Scientist: The target is a toxin from an unclassified Treponema, possibly just one domain of it: MNEEQSIRDYLIKVKKALKNPKNVYFVPRTKNTRELVALGLSVADVMRIILRLEPRDYYAGPEKVRDGTPGAVMIFHRPYGSMILYIKLVLLIVDGVERVKILSFHEEGQHE

The starting antibody Fv, numbered sequentially along each chain: VH: DVQLQESGPSLVKPSQTLSLTCSVTGDSSTLGRWSWIRKFPGNRLEYMGYVNSSEYIFYNPSLKSRISITRDTSKNQYYLDLNSVTTEDTATYYCANHKLDYWGQGTLVTVSA VL: DIVLTQSPATLSVTPGNSVSLSCRASQSVDYQLHWYQQKSHESPRLLIKYAAFRDSGIPSRFRGRGRGTRFRLSINSVETEDFGMYFCQQSLTTLYTFGGGTKLEIK

A model of the two together, with the target as the first chain:
Amino acid sequence: MNEEQSIRDYLIKVKKALKNPKNVYFVPRTKNTRELVALGLSVADVMRIILRLEPRDYYAGPEKVRDGTPGAVMIFHRPYGSMILYIKLVLLIVDGVERVKILSFHEEGQHE
Amino acid sequence: DVQLQESGPSLVKPSQTLSLTCSVTGDSSTLGRWSWIRKFPGNRLEYMGYVNSSEYIFYNPSLKSRISITRDTSKNQYYLDLNSVTTEDTATYYCANHKLDYWGQGTLVTVSA
Amino acid sequence: DIVLTQSPATLSVTPGNSVSLSCRASQSVDYQLHWYQQKSHESPRLLIKYAAFRDSGIPSRFRGRGRGTRFRLSINSVETEDFGMYFCQQSLTTLYTFGGGTKLEIK
């Protein structure tokens, strides 16, 4: 299995999980909340953008989460309007069900 | 910041193996792919391939029978081996990250009898 | 392989004037087109990513545009530090490819 297929398989599982809102968790961080307000984006907008991710948007992963959260972390960079979005996802499989945590969703290069 | 530095011999004889090391330092040393690129006389750039943090590899098909890219995670180093070189392999060799936004300084390798 | 054709091969300009460099792809690369500057004895430096986004620290006189098969890099009011080689590069396919370069030189 090559890298592109591995990323494609990851995204298939992420997108499958996004079809049921109870399988999706947007991690509550002050940075994520502030960035969504600054971008004028709803949680529904975030889901729609993630549903459009492609292997060419891949930046890094899979890796373990530094704070000890179990899962496979991937980072994506995607142009959106006048910016490039930084999207950090964790894919978990719990009792055969794919669940997605959205760890980061903000403009690439932003640190506050 | 990420810093990359190529090292290895500057002169290699035809039919030998060209071997280079990329040493990576900085806060982002584990991100993405680590690539090798070469620039021929006359300013033509060629992407040679990569290794990523999960040990996936890709080789330019034009080099596939001759090229090997490996890593040593304990040393944070990446290696290029190019077998059976000819004078056509004379080039400046660069290592770079996934996005090609960090490049080493480059090392000129001359293949000559 | 996706072939990138850059034109012109050489562009002579007096500092203060503006120039535009062309990159054409043999098939669509959508927005996956990037521009690099390389001065003598230096490594390539990323200027523009994803067709239109300046990398950090790149002066605003550099501007990219295009999508699909046709791309341009503009340099408004060229400065003496801008002379050197310019390359486009596509990242749509796993095998990255580069254009043949445009040399920007003093007129």

Colleague: All structures and binding changes here are computed predictions, not observations.

Scientist: Say whether swapping VL Thr94 to Ile raises predicted binding.

Colleague: It doesn't; predicted binding is about flat. This CDR-L3 threonine only grazes the target's Glu4, and isoleucine makes no lasting contact, so little seems to be at stake. The starting design remains the incumbent.

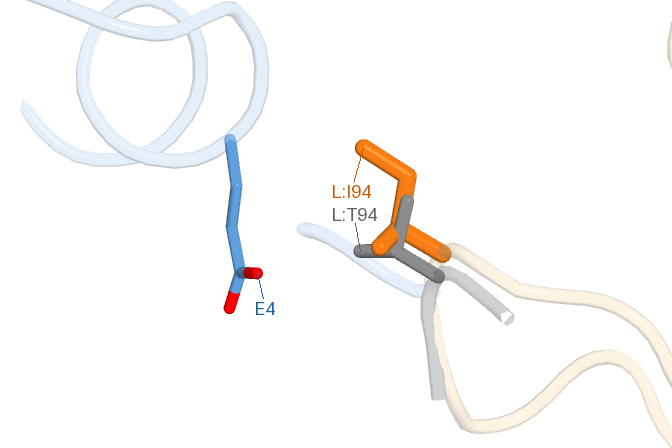
VL Thr94 to Ile near target Glu4, with the old side chain gray, the new one orange and target residues blue. Here and below, any dashes link polar atoms that lie close in one sampled model; the description keeps to bonds found in a majority of the models.

Scientist: So if I introduce VH Asn97 to Tyr, does binding go down?

Colleague: No, it is predicted to go up, making this the incumbent. Neither residue has a steady hold on the target from this CDR-H3 position. Elsewhere, VH Ser54 gains contact with the target's Pro62, VH Asp101 with its Tyr59, and VH Lys99 hydrogen-bonds to its Arg56 backbone. The tyrosine may help indirectly by settling the loops.

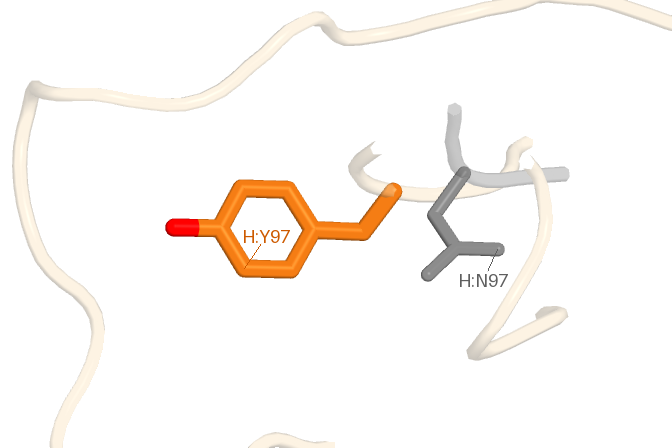
VH Asn97 to Tyr, with no target residue close enough to draw.

Scientist: Do VH Asn52 to Leu, VH Ser53 to Gly, VL Gln32 to Val and VL Tyr50 to Glu together weaken or strengthen the grip?

Colleague: They weaken the predicted grip greatly, so the incumbent stays. In it, VH Asn52 hydrogen-bonds to the target's Glu3, VH Ser53 to its Pro62 backbone and VL Gln32 to its Arg56 backbone, while VL Tyr50 lies against its His77, Pro79 and Ile84. The variant cannot be placed reliably. Removing three polar side chains and putting a charge on a largely nonpolar patch could all contribute.

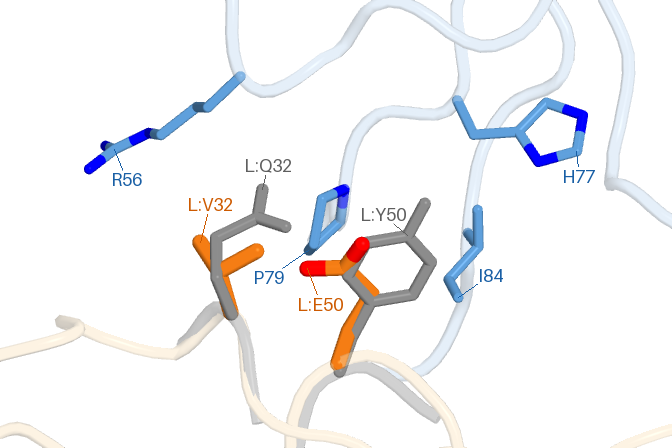
VL Tyr50 to Glu and VL Gln32 to Val, with target Arg56, His77, Pro79 and Ile84.

Scientist: Take VH Asn52 to Ala, VH Ser53 to Leu, VH Tyr56 to Ser and VL Lys49 to Trp. What happens to binding?

Colleague: Predicted binding falls steeply, with no trustworthy arrangement of the complex, and the swaps are dropped. The same two CDR-H2 hydrogen-bonding side chains go. So does the VH Tyr56 ring, which covers the target's Asn2, Glu3 and Ser6, and the salt bridge from framework VL Lys49 to its Glu108. No single swap can be blamed.

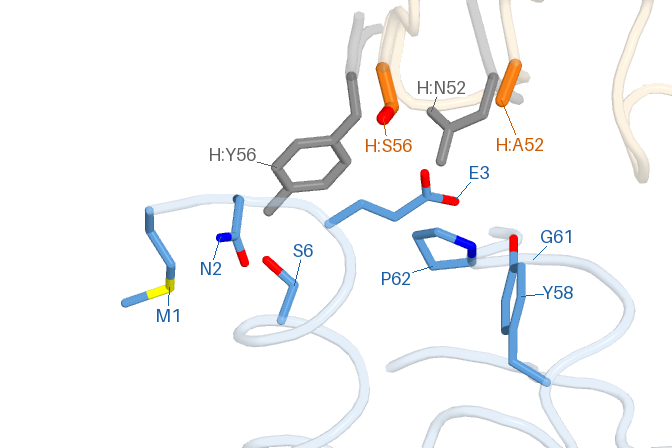
VH Tyr56 to Ser and VH Asn52 to Ala, with target residues including Asn2, Glu3 and Ser6.

Scientist: Is binding preserved, improved or reduced following VH Ser54 to Glu with VL Lys49 to Tyr?

Colleague: Sharply reduced in the prediction, so the incumbent holds. VH Ser54 nestles against the target's Pro62 and bonds to its backbone, while VL Lys49 touches its Ile84 and pairs with its Glu108. The variant's position is too uncertain to read contacts. Both steps with an aromatic at VL 49 fare badly, suggesting the charge matters, though neither isolates it.

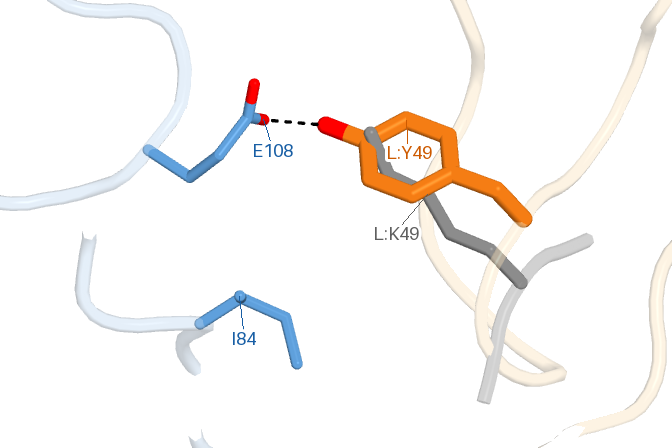
VL Lys49 to Tyr, with target Ile84 and Glu108.

Scientist: Tighter or looser binding after VH Asp101 to Glu and VL Gln32 to Met?

Colleague: Tighter, as modelled, and both are carried forward. The longer acid in CDR-H3 keeps its hydrogen bond and packing with the target's Tyr59. Methionine in CDR-L1 still rests on the target's Arg56 but gives up the backbone bond. VH Leu31 now reaches the target's Ala60 and VH Lys99 its Tyr58, while two more hydrogen bonds and a contact with its His77 vanish. Better packing may outweigh those losses, but the credit belongs to the pair.

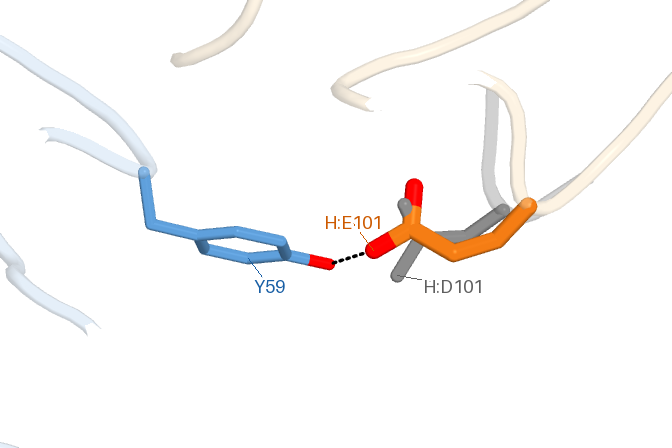
VH Asp101 to Glu beside target Tyr59.

Scientist: Say whether VH Leu31 to Phe, VH Ser53 to Asp, VH His98 to Phe and VL Lys49 to Arg raise binding.

Colleague: They do in the prediction, giving a new incumbent. VH Phe98 extends histidine's contact with the target's Tyr59 to Ala60, plausibly suiting that nonpolar surface. VH Phe31 leaves Ala60 but keeps its backbone bond to the target's Gly61 and its contact with Glu63. VL Arg49 preserves the Glu108 salt bridge and Ile84 contact. VH 53 goes from a glancing touch to nothing steady, and VH Arg33 gains the target's Tyr58. The individual contributions are unresolved.

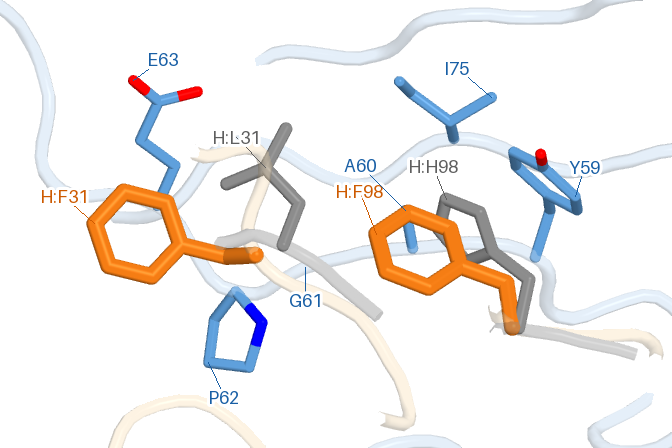
VH Leu31 to Phe and VH His98 to Phe, with target residues including Tyr59, Ala60, Gly61 and Glu63.

Scientist: If I introduce VH Gly32 to Pro, does binding go down?

Colleague: Yes, predicted binding drops, so glycine stays. It only brushes the target's Tyr58 and Ala60, and proline has no stable contact. But VH Phe31 loses its bond to the target's Gly61, VH Arg33 its contact with Tyr58, and VH Asn52 its bond to Glu3. Proline restricts the backbone, so it probably bends CDR-H1 out of a useful shape.

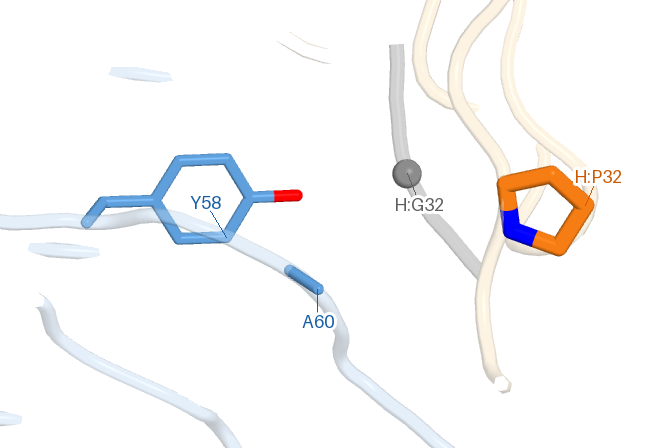
VH Gly32 to Pro near target Tyr58 and Ala60.

Scientist: Does VH Phe31 to Lys weaken or strengthen the grip?

Colleague: It strengthens the computed grip and becomes the incumbent. Lysine keeps the backbone bond to the target's Gly61 and the contact with Glu63, and adds a hydrogen bond from its own backbone to Glu63. A positive side chain may suit that acidic neighbor better than a ring does, although no salt bridge appears.

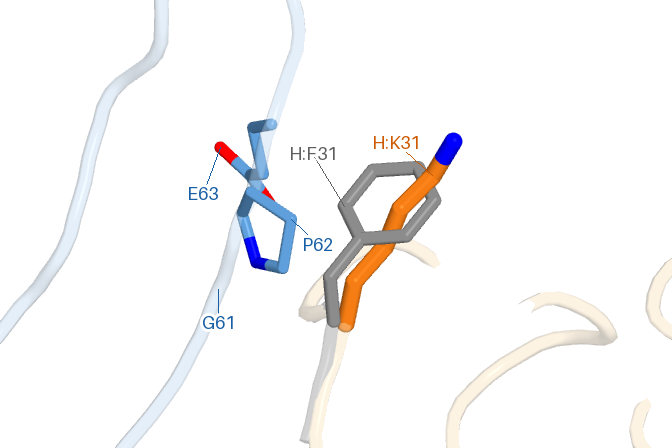
VH Phe31 to Lys, with target Gly61, Pro62 and Glu63.

Scientist: Take VH Arg33 to Lys, VH Tyr50 to Leu, VH Phe98 to Trp and VL Tyr50 to Asn. What happens to binding?

Colleague: It decreases heavily in the prediction, and none is kept. In the incumbent, VH Arg33 and VH Tyr50 hold the target's Glu3 by a salt bridge and a hydrogen bond. VH Phe98 covers its Tyr59 and Ala60, and VL Tyr50 its Pro79 and Ile84. No dependable binding mode emerges for the variant, perhaps because three parts of the interface are disturbed at once.

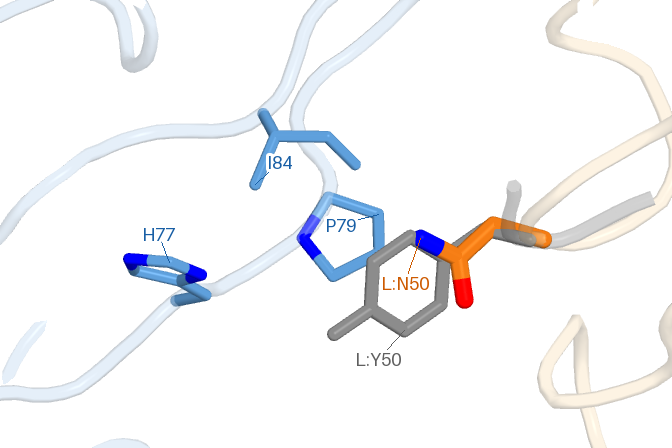
VL Tyr50 to Asn, with target His77, Pro79 and Ile84.

Scientist: Is binding preserved, improved or reduced following VH Ser29 to Pro and VH Tyr56 to Trp?

Colleague: Reduced, as computed, so the incumbent stands. Proline gives up serine's faint touch on the target's Glu63. Tryptophan spreads further, onto the target's Met1, Ile7, Tyr58 and Met74, but loses Asn2 and the hydrogen bond to Ser6. VH Lys31 and VH Asn52 also lose their bonds to Glu63 and Glu3. Broader contact may not repay those bonds, though the proline could equally be responsible.

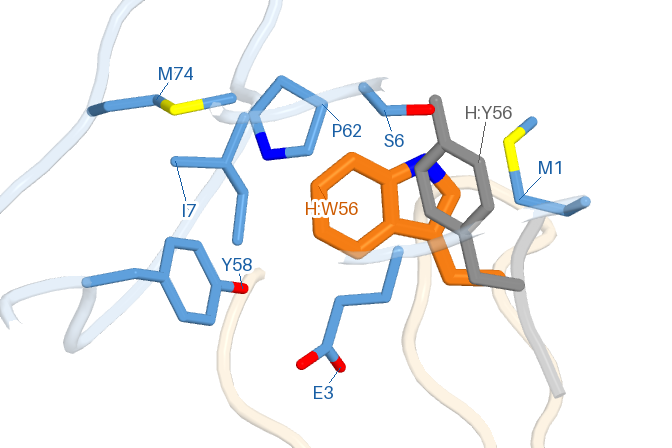
VH Tyr56 to Trp, with target residues including Met1, Glu3, Ser6, Ile7 and Met74.

Scientist: Tighter or looser after VH Glu55 to His?

Colleague: Neither, really, in the prediction, and it isn't adopted. Neither side chain engages the target steadily from this CDR-H2 position. A few contacts shift elsewhere, including loss of the VH Lys31 bond to the target's Glu63, with no clear net effect.

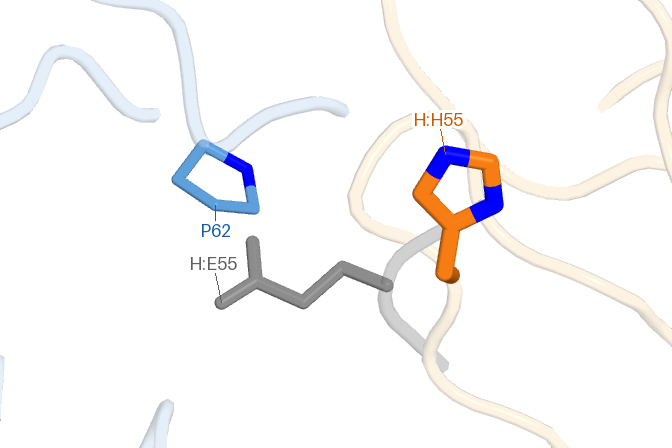
VH Glu55 to His near target Pro62.

Scientist: Say whether VH Glu55 to Trp raises binding.

Colleague: It doesn't; modelled binding is roughly level, and the incumbent is unchanged. Even this large ring finds no lasting contact, although neighboring VH Ser54 gains packing and a backbone bond at the target's Pro62. Position 55 seems indifferent to charge and size.

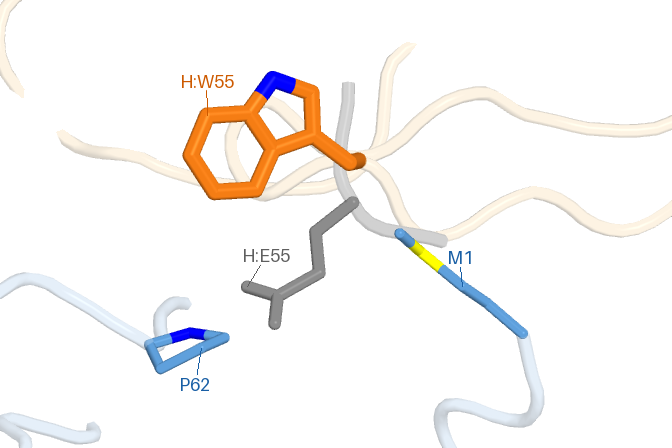
VH Glu55 to Trp, with target Met1 and Pro62.

Scientist: If I introduce VL Phe53 to Thr, does binding go down?

Colleague: No, it is predicted to hold about steady, and phenylalanine stays. The CDR-L2 ring lies across the target's Pro79, Ser82, Met83 and Ile84, whereas threonine reaches only Ile84. The contacts don't explain why that loss costs so little.

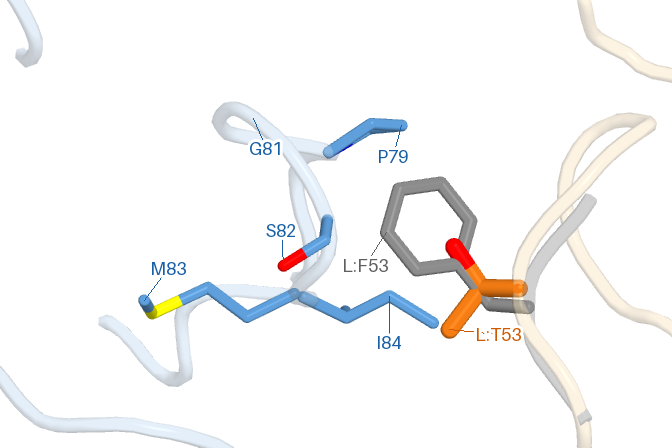
VL Phe53 to Thr, with target Pro79, Gly81, Ser82, Met83 and Ile84.

Scientist: Do VH Tyr56 to Lys and VH Phe98 to His weaken or strengthen the grip?

Colleague: They weaken the predicted grip severely and are set aside. Lysine touches the target's Glu3 and bonds to its Met1 backbone, but abandons Asn2, Ser6 and Pro62. Histidine keeps the target's Tyr59, bonding to its backbone, but loses Ala60. VH Lys31 also loses its bond to Gly61, and VH Arg33 and VH Asn52 let go of Tyr58. The new polar bonds apparently cannot replace what the two rings supply.

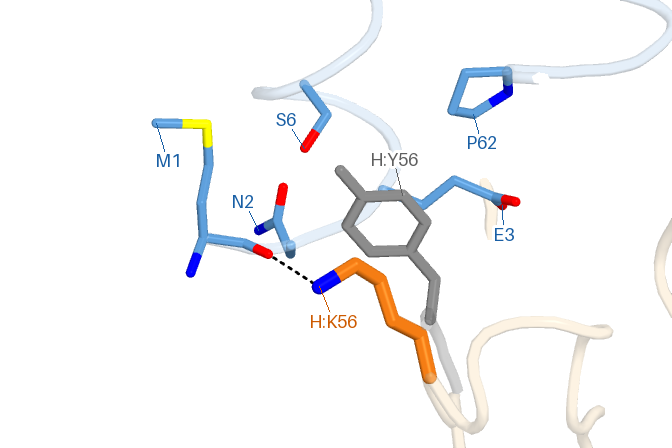
VH Tyr56 to Lys, with target Met1, Asn2, Glu3, Ser6 and Pro62.

Scientist: Which design comes out best overall?

Colleague: The incumbent from the VH Phe31 to Lys step, with a confidently modelled interface and far better predicted binding than the start. It carries VH Lys31, Asp53, Tyr97, Phe98 and Glu101, plus VL Met32 and Arg49: VH: DVQLQESGPSLVKPSQTLSLTCSVTGDSSTKGRWSWIRKFPGNRLEYMGYVNDSEYIFYNPSLKSRISITRDTSKNQYYLDLNSVTTEDTATYYCAYFKLEYWGQGTLVTVSA VL: DIVLTQSPATLSVTPGNSVSLSCRASQSVDYMLHWYQQKSHESPRLLIRYAAFRDSGIPSRFRGRGRGTRFRLSINSVETEDFGMYFCQQSLTTLYTFGGGTKLEIK

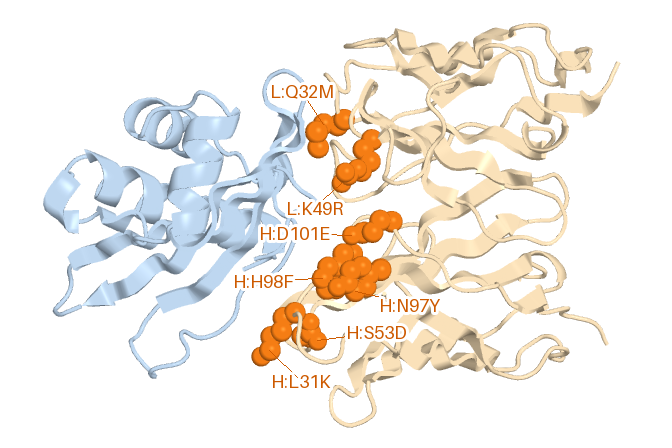
The final complex, with the target pale blue, the binder pale orange and side chains that differ from the start as orange spheres.

Scientist: What does this target want from a binder?

Colleague: The predictions favor surrounding the target's Glu3 with a positive charge and hydrogen-bond donors, here VH Arg33, Tyr50 and Asn52, with VH Tyr56 alongside bonding to its Ser6. Along the target's Tyr58 to Glu63 loop, they favor VH Lys31, a flexible VH Gly32, a nonpolar ring at VH 98 and an acid at VH 101. VH Tyr97 helps without steady contact.

They also favor a positive VL 49 facing the target's Glu108, VL Tyr50 over its Pro79 and Ile84, and VL Asp30 and Met32 at its Arg56. Many of these preferences rest on combined swaps or retained contacts. VH 55, VL 53 and VL 94 tolerate the changes tried. The predictions argue against proline at VH 32 and against changing several anchoring residues at once, especially when that strips away rings, charges or the bonds to Glu3.